# Varying an antibody Fv against a HicB-like antitoxin

Our target was a HicB-like antitoxin domain-containing protein: MKFKVMLEPSEEGGFTVFVPSLPGCISEGDTLEEALKNIREAIELYLEPVEDDYIVHDKVIVRELEL

We started from this Fv: VH: QVQLVQSGAEVKKPGASVKVSCKASGYISEFMVINWVRQAPGQGLEWMGWILLLRGTTDYAQKVQGRVTMTADTSTSTAYMDLRSLRSDDTAVYYCARMDFAAVIVAMDVWGQGTTVTVSS VL: DIVMTQTPLSLSVTPGQPASISCKSSQSLDDDLLDNELYWYLQKPGQPPQLLIYEISNRFSGVPDRFSGSGSGTDFTLKISRVEAEDVGIYYCMQEMLIRLTFGQGTKVEIK

A model of the two together, with the target as the first chain:
């Protein structure tokens, strides 16, 4: 599955990258290469199974509270 | 339905500036980009740059970098392209075209009618 | 910047015969995750350009099915299975990759 992105250059010379089809999937980078790497990672994380995300967050929360 | 209406033809002398307007009507998304594309007589299409209409962010083609400024007036949904230090080879029809990155089809699907700019001494 | 090279630059076609236009990019448009774009536009005499094909092979609304686009990597093709008089004009491929657009030189299609 492929995604359309919109790149917006910033005043500092970096980039903000949006994925309009994935609400809240956004990243930044100081260079074009970094911004593209970060949005690829953001898309991949966005698409991970919900069960994996829940398990990781649940384990972190439970351990902190048990202290 | 978005429509793009451009300002009228211009005749300029070398060294002058020209400012072409492009008014968008209809719904304007936060991801709508206005591209500026020109065409010299008997020549192909040349991309000049784009502006993100509601935010004013721009990027310019290398060939016109330093001579072009693209702006937008969000209250009128109008994009502007200001080309300075005109030369005879800037004689062209200047088009605006929208590309909406939030649309189902992301493409330059709506074009303005074109604005003829003639640069002659 | 990516350079788009079209061949042929001019094409004279007998009505009802096929036409084929090649578009070659200076670097691959392929990506495993991001949707990089290859488009075809037609500019009829005295008119602004109009969209024909988006996403390499998808016909825009109202475009007849005699138009087809194909390709990948650096090599792309527009085919017209049977050229009609209304198809006269200049055909441009265009890439969108990242934040910049580039047109091919154009291919003028005429009727014999």
């Amino acid at each position: 599955m492929k995604f359309k992105v919109m790149l917006e250059p910033s005043e500092e010379g970096g980039f903000t990258v949006f994925v309009p089809s994935l609400p809240g999937c956004i990243s930044e980078g100081d260079t074009l290469e970094e911004a593209l790497k970060n949005i690829r990672e953001a898309i991949e994380l966005y698409l991970e199974p919900v069960e994996d995300d829940y398990i990781v967050h649940d384990k972190v929360i439970v351990r902190e509270l048990e202290l | 339905q978005v429509q793009l209406v451009q300002s009228g033809a211009e005749v300029k002398k070398p060294g002058a500036s020209v400012k072409v307007s492009c008014k968008a009507s209809g719904y304007i998304s936060e991801f709508m980009v206005i591209n500026w594309v020109r065409q010299a007589p008997g020549q192909g299409l040349e991309w000049m740059g784009w502006i993100l209409l509601l935010r004013g962010t721009t990027d310019y083609a290398q060939k016109v970098q330093g001579r072009v400024t693209m702006t937008a007036d969000t209250s009128t949904s109008t994009a502007y392209m200001d080309l300075r230090s005109l030369r005879s080879d800037d004689t062209a029809v200047y088009y605006c075209a929208r590309m909406d990155f939030a649309a189902v089809i992301v493409a330059m699907d709506v074009w303005g009618q074109g604005t003829t700019v003639t640069v002659s001494s | 910047d990516i350079v788009m090279t079209q061949t042929p630059l001019s094409l004279s076609v007998t009505p009802g015969q096929p036409a084929s236009i090649s578009c070659k990019s200076s670097q691959s448009l392929d990506d495993d995750l991001l949707d990089n774009e290859l488009y075809w536009y037609l500019q009829k005499p005295g008119q602004p350009p109009q969209l024909l094909i988006y996403e390499i092979s998808n016909r825009f609304s109202g475009v007849p099915d005699r138009f087809s686009g194909s390709g990948s990597g650096t090599d792309f093709t527009l085919k017209i299975s049977r050229v009609e008089a209304e198809d006269v004009g200049i055909y441009y491929c265009m890439q969108e990759m990242l934040i910049r657009l580039t047109f091919g030189q154009g291919t003028k299609v005429e009727i014999k």

The site ran along the target's N-terminal stretch, Lys2 to Pro9, flanked by Phe18 and Pro20 and by a helix bearing Leu36, Arg40 and Ile43. The prefixes H: and L: mark the antibody's heavy and light chains, each numbered sequentially; unprefixed residues belong to the target.

Every structure and binding effect here was computed, not measured. Each mutant was built on, and compared with, the best design so far: the baseline.

## H:Tyr31, L:Glu32 and L:Phe33

With tyrosine in place of H:Phe31, glutamate in place of L:Asp32 and phenylalanine in place of L:Leu33, predicted binding was reduced. H:Phe31 had rested against Met6, Phe18 and Pro20, L:Asp32 had paired with Arg40, and L:Leu33 had touched Phe3, Arg40 and Ile43. The mutant could not be placed reliably, leaving the cause open.

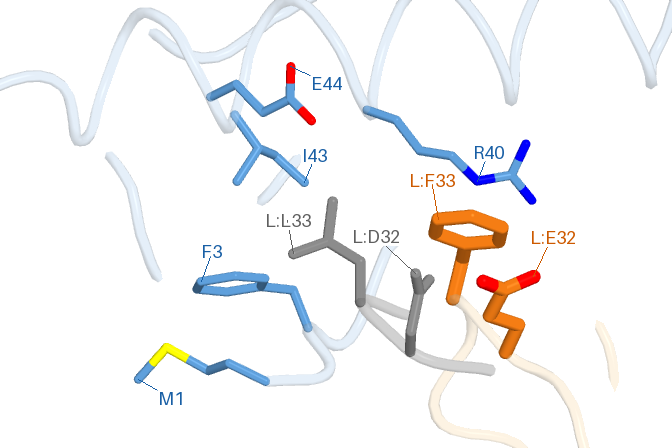
L:Leu33 to phenylalanine and L:Asp32 to glutamate near Phe3, Arg40 and Ile43, with old side chains gray, new ones orange and target residues blue. In every panel, a dashed line is a polar contact in that particular model; some don't hold up in repeat predictions, and the text doesn't count them.

## H:Tyr101, L:Phe33 and L:Phe34

Tyrosine in place of H:Phe101, with phenylalanine in place of both L:Leu33 and L:Leu34, left predicted binding essentially unchanged. L:Phe33 kept leucine's contacts, H:Tyr101 added Lys4, and L:Phe34 traded Arg40 for Val5, Leu36 and Ile39. But L:Asp31 and L:Asp32 lost their salt bridges to Arg40, perhaps cancelling the added packing.

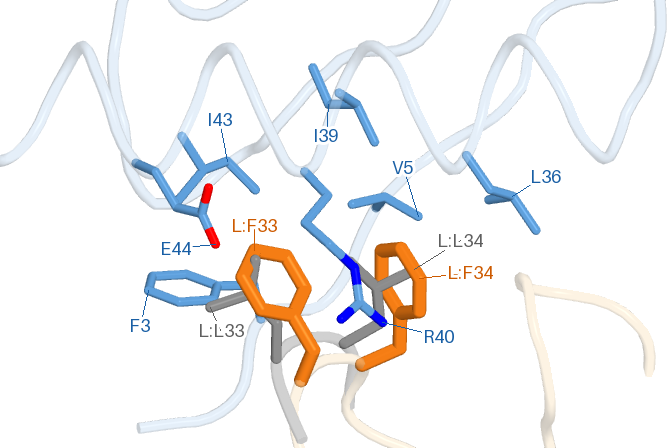
L:Leu33 and L:Leu34 to phenylalanine, with Phe3, Val5, Leu36 and Arg40.

## H:Met52 and H:Phe59

Methionine in place of H:Leu52 and phenylalanine in place of H:Asp59 scored about level with the baseline. Methionine, similarly hydrophobic, lay against Met6 as leucine had. The new ring only grazed Pro9, from a position previously without steady contact.

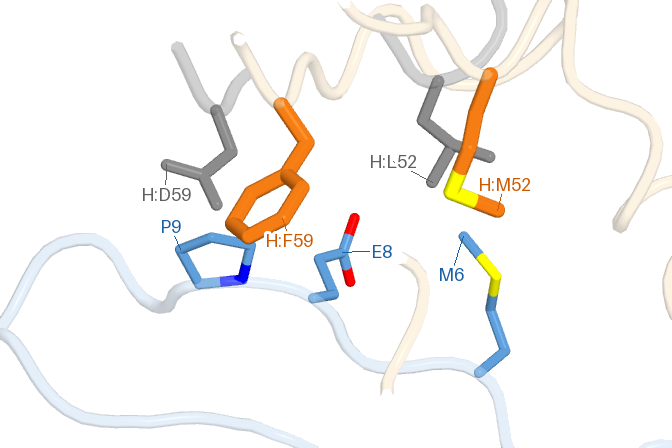
H:Leu52 to methionine and H:Asp59 to phenylalanine, with Met6, Glu8 and Pro9.

## H:Val31, H:Ile106 and L:Phe98

The mutant with valine in place of H:Phe31, isoleucine in place of H:Val106 and phenylalanine in place of L:Leu98 was less likely to bind, by the model. H:Val106 had touched Lys4, and L:Leu98 had met Leu7, Leu32 and Leu36. No dependable complex emerged, though valine may have been too short to span H:Phe31's patch.

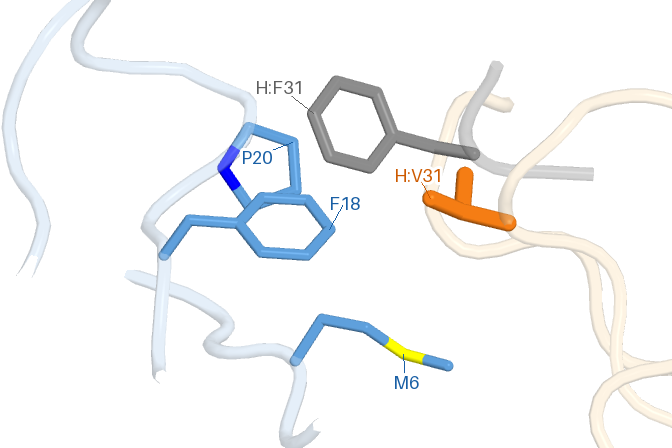
H:Phe31 to valine, with Met6, Phe18 and Pro20.

## H:Val31, L:Trp37 and L:Leu99

Valine in place of H:Phe31, now with tryptophan in place of L:Glu37 and leucine in place of L:Ile99, was disfavored by the calculation. L:Ile99 had contacted Leu7, and L:Glu37 had formed a salt bridge with Lys4, which tryptophan cannot do. The new geometry was too uncertain to apportion blame.

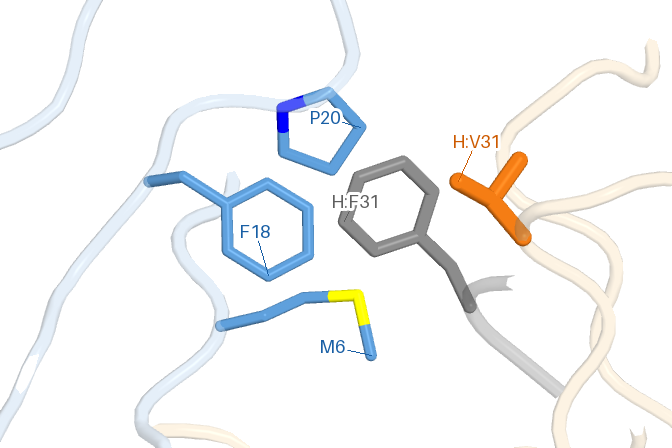
Valine in place of H:Phe31, beside Met6, Phe18 and Pro20.

## H:Phe57, L:Gln35 and L:Gln37

Phenylalanine in place of H:Thr57, with glutamine in place of both L:Asp35 and L:Glu37, scored below the baseline. H:Thr57 had hydrogen-bonded to Glu8, and the acids had sat against Lys4. Losing a hydroxyl and negative charge plausibly hurt, but there was no trustworthy structure to check.

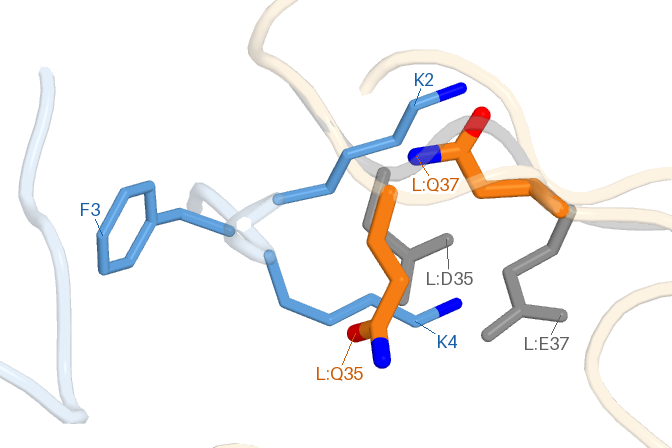
L:Asp35 and L:Glu37 to glutamine, with Lys2, Phe3 and Lys4.

## H:Tyr101, L:Ile34 and L:Asp37

With tyrosine in place of H:Phe101, isoleucine in place of L:Leu34 and aspartate in place of L:Glu37, predicted binding was improved. Tyrosine reached beyond Met6 to Lys4 and Pro20, isoleucine added Val5 while keeping Arg40, and the shorter acid still paired with Lys4. Broader packing with charges preserved may explain the gain, although L:Ile99 let go of Leu7. This mutant became the baseline.

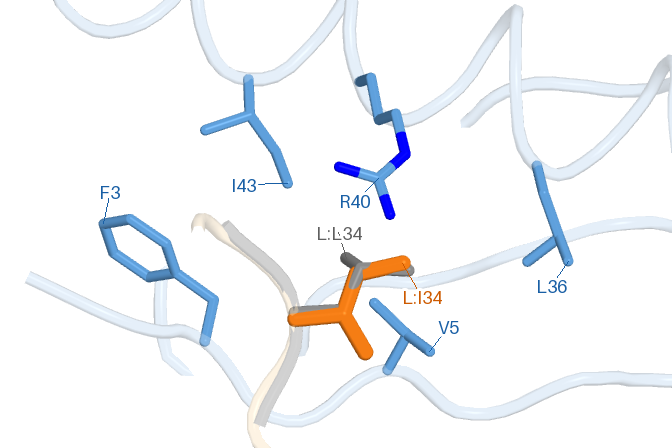
L:Leu34 to isoleucine, with Val5, Leu36 and Arg40.

## H:Tyr55 and L:Thr34

Tyrosine in place of H:Arg55 and threonine in place of L:Ile34 gave what was expected to be a far weaker binder. Its placement was unresolved, so we could only infer why: tyrosine lacked arginine's charge for Glu8, and threonine put a hydroxyl where isoleucine had leaned on Val5 and Arg40.

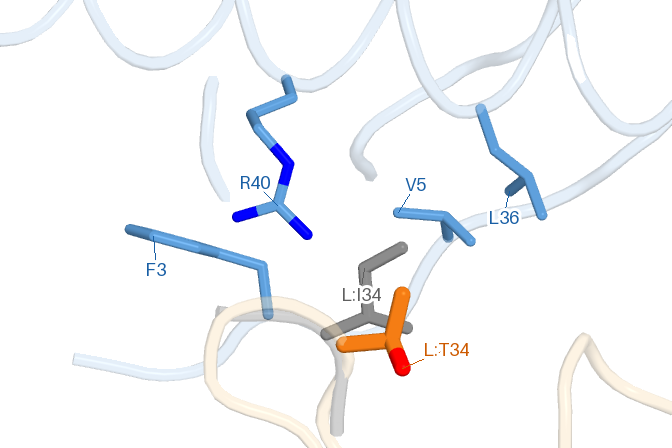
L:Ile34 to threonine, with Val5, Leu36 and Arg40.

## H:Lys52, L:His33 and L:Ala39

Lysine in place of H:Leu52, histidine in place of L:Leu33 and alanine in place of L:Tyr39 reduced predicted binding. Lysine gained bonds to Glu8 and the Leu7 backbone, and histidine to Glu44. However, Lys4 lost its bonds to L:Tyr39 and L:Asp37, and Arg40 lost L:Asp32 and leucine's packing. The new polar contacts apparently could not compensate.

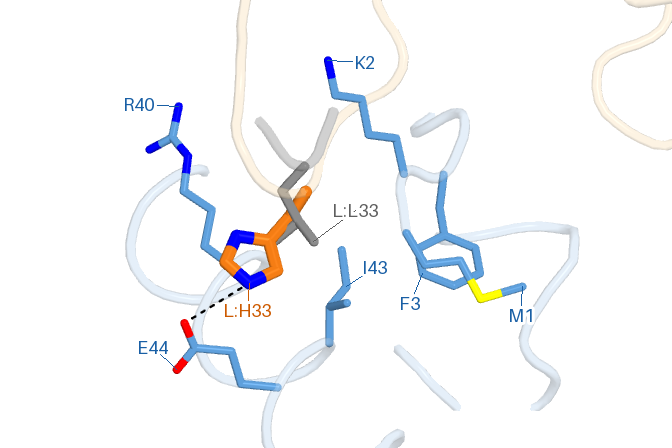
L:Leu33 to histidine, with Phe3, Arg40, Ile43 and Glu44.

## H:Ile57, L:Glu39 and L:Ser96

Isoleucine in place of H:Thr57, glutamate in place of L:Tyr39 and serine in place of L:Glu96 made binding less likely, by the model. Isoleucine touched Glu8 without threonine's hydrogen bond. Lys4 lost L:Tyr39, L:Glu96 and L:Asp37 as partners, and the new glutamate did not step in. Those losses probably outweighed fresh packing around Pro9.

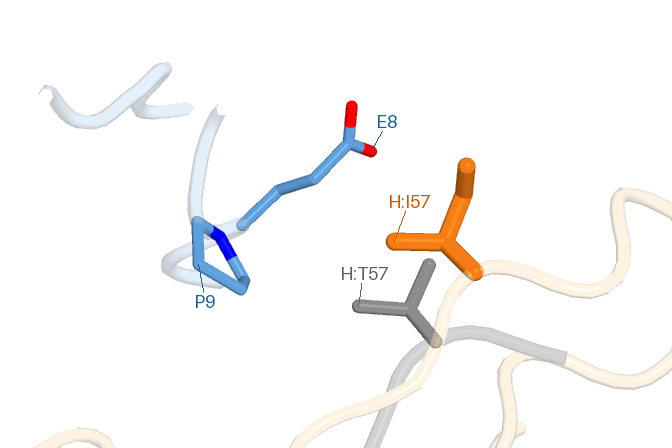
H:Thr57 to isoleucine, with Glu8 and Pro9.

## H:Val101 and L:Asn99

Valine in place of H:Tyr101 and asparagine in place of L:Ile99 scored far above the baseline, and both were carried forward. Valine retained only Met6. Asparagine kept isoleucine's Met6 contact and added hydrogen bonds to the backbone of Val5 and Leu7, while H:Val33 and H:Trp50 closed onto Met6. An amide both donates and accepts hydrogen bonds, which suits exposed backbone; that seemed the likelier cause, though neither mutation was tested alone.

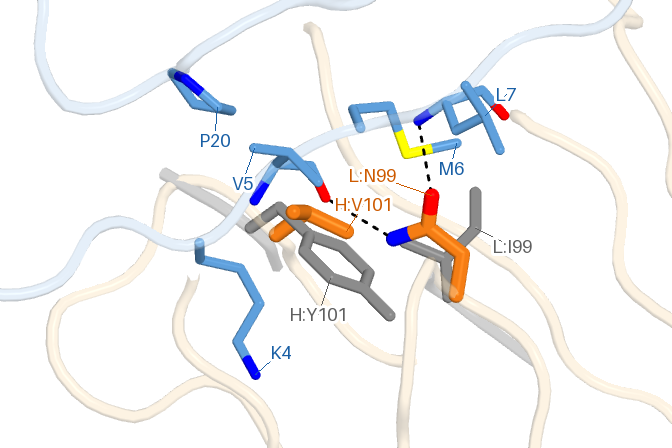
H:Tyr101 to valine and L:Ile99 to asparagine, with Val5, Met6 and Leu7.

## H:Lys55, L:Trp34 and L:Val99

With lysine in place of H:Arg55, tryptophan in place of L:Ile34 and valine in place of L:Asn99, predicted binding fell sharply. Lysine preserved the Glu8 salt bridge, though H:Thr57 lost its hydrogen bond there. Tryptophan left Arg40 for Leu36, Ile39 and Ile43. Valine merely brushed Val5 and Met6, making asparagine's missing backbone bonds a leading suspect.

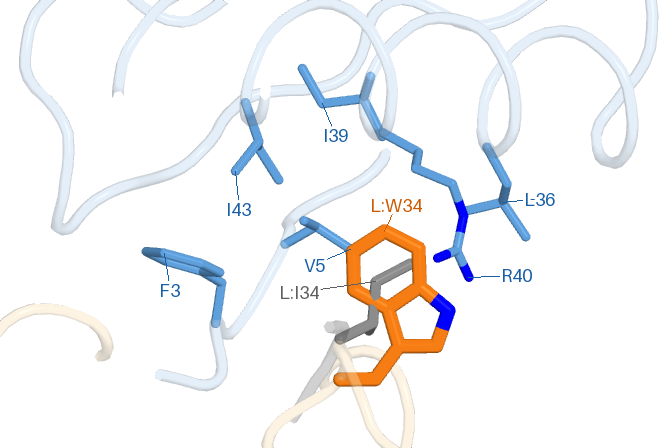
L:Ile34 to tryptophan, with Val5, Leu36, Ile39 and Ile43.

## H:Thr33, H:Asp58 and L:Phe98

Threonine in place of H:Val33, aspartate in place of H:Thr58 and phenylalanine in place of L:Leu98 made little difference to predicted binding. Threonine, shaped like valine, still met Met6, and H:Asp58 stayed at the fringe near Pro9. Phenylalanine kept Leu36 and added Leu7, without evident benefit.

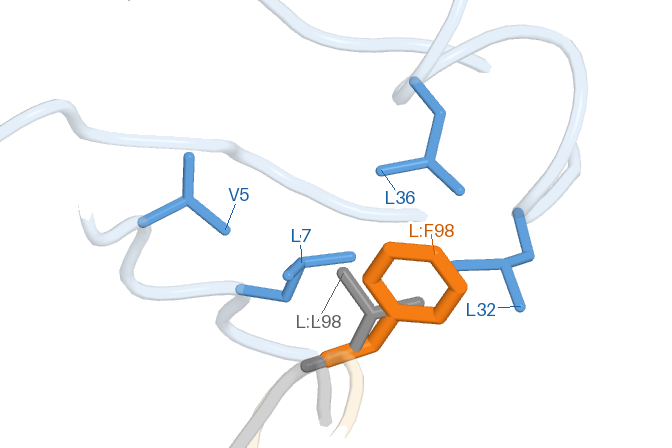
L:Leu98 to phenylalanine, with Leu7, Leu32 and Leu36.

## H:His57 and L:Trp33

Histidine in place of H:Thr57 and tryptophan in place of L:Leu33 were together disfavored by the calculation. Histidine maintained the Glu8 hydrogen bond, and tryptophan spread onto Leu36 and Ile39. Across the interface, H:Phe31 lost Met6 and Phe18, and H:Val33 lost Met6, suggesting that the added bulk shifted the fit.

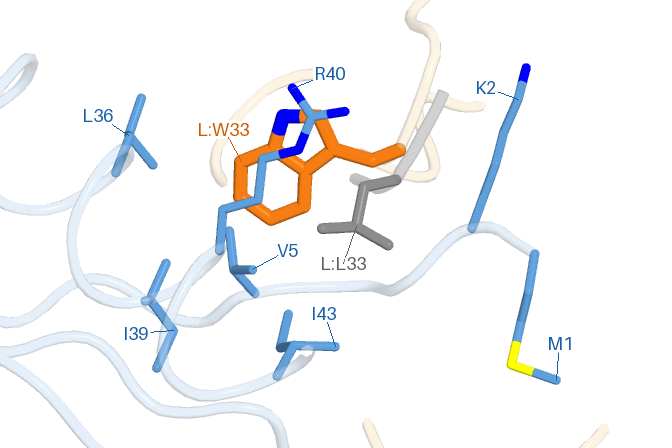
L:Leu33 to tryptophan, with Leu36, Ile39, Arg40 and Ile43.

## H:Tyr106 and L:Gly36

Tyrosine in place of H:Val106 and glycine in place of L:Asn36 scored far below the baseline. The contacts hardly explained it: both positions met Lys4 as before, although L:Asp35 stopped packing against Phe3. Crowding by tyrosine, or a loop loosened by glycine, remained guesses.

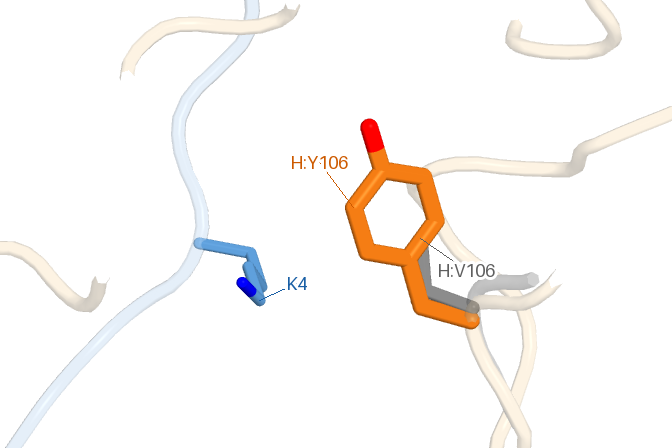
H:Val106 to tyrosine, with Lys4.

## H:Ser57, H:Tyr101 and L:Asn98

The mutant with serine in place of H:Thr57, tyrosine in place of H:Val101 and asparagine in place of L:Leu98 was expected to be a stronger binder, and became the baseline. Serine kept the Glu8 hydrogen bond, tyrosine touched Met6 as valine had, and asparagine contacted Leu7 instead of Leu36. These modest shifts offered no clear explanation.

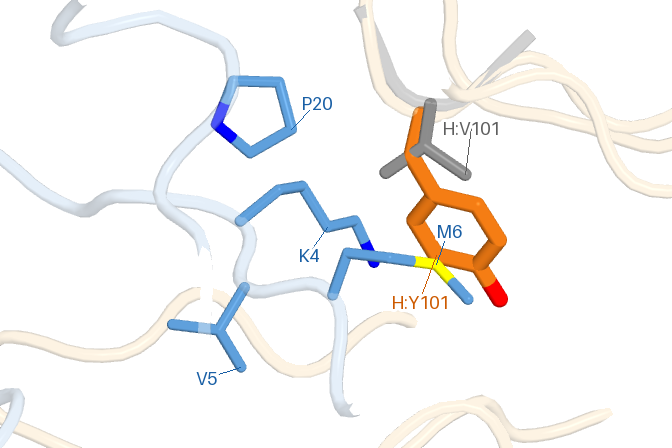
H:Val101 to tyrosine, with Lys4, Met6 and Pro20.

## H:Ala58, L:Ile33 and L:Ile35

Alanine in place of H:Thr58, with isoleucine in place of both L:Leu33 and L:Asp35, left predicted binding about unchanged, so the baseline stood. H:Ala58 remained peripheral, and L:Ile33 shifted its packing to Ile43 and Glu44. Lys4 lost a hydrogen bond with L:Asp35 but gained one with L:Tyr39. Both isoleucines preserved main-chain bonding to Phe3, which may explain the tolerance.

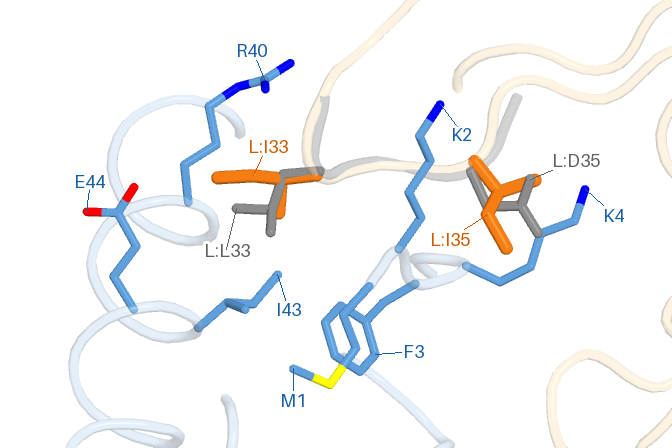
L:Leu33 and L:Asp35 to isoleucine, with Phe3, Lys4, Ile43 and Glu44.

## The resulting Fv and what the predictions favored

The best design overall was this one: VH: QVQLVQSGAEVKKPGASVKVSCKASGYISEFMVINWVRQAPGQGLEWMGWILLLRGSTDYAQKVQGRVTMTADTSTSTAYMDLRSLRSDDTAVYYCARMDYAAVIVAMDVWGQGTTVTVSS VL: DIVMTQTPLSLSVTPGQPASISCKSSQSLDDDLIDNDLYWYLQKPGQPPQLLIYEISNRFSGVPDRFSGSGSGTDFTLKISRVEAEDVGIYYCMQEMNNRLTFGQGTKVEIK

It carried H:Ser57, H:Tyr101, L:Ile34, L:Asp37, L:Asn98 and L:Asn99, and scored far above the start, with a confidently predicted interface.

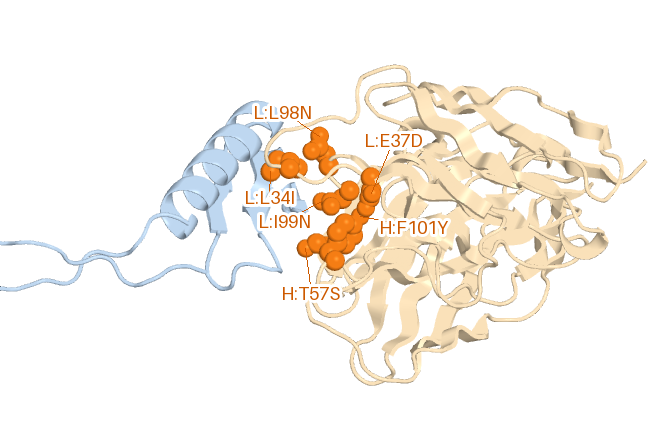
The final complex, with the target pale blue, the binder pale orange and side chains differing from the start as orange spheres.

So what did this target want? The predictions favored hydrogen bonds to its backbone: from the main chain of L:Leu33 and L:Asp35 to Phe3, and from an amide side chain, L:Asn99, to Val5 and Leu7. They favored complementary charges, with L:Asp37 and L:Glu96 at Lys4, L:Asp31 and L:Asp32 at Arg40, and H:Arg55 at Glu8 beside the small hydroxyl-bearing H:Ser57. For packing, they favored aromatic H:Phe31 over Met6, Phe18 and Pro20, and moderately sized hydrophobics at L:Leu33, L:Ile34 and H:Val106. Either tyrosine or valine served at H:101.

Because mutations came in groups, the cautions were inferences too. The calculations argued against stripping partners from Lys4 or Glu8, replacing H:Phe31 or L:Asn99, putting tryptophan at L:33 or L:34, and combining a large ring at H:106 with glycine at L:36.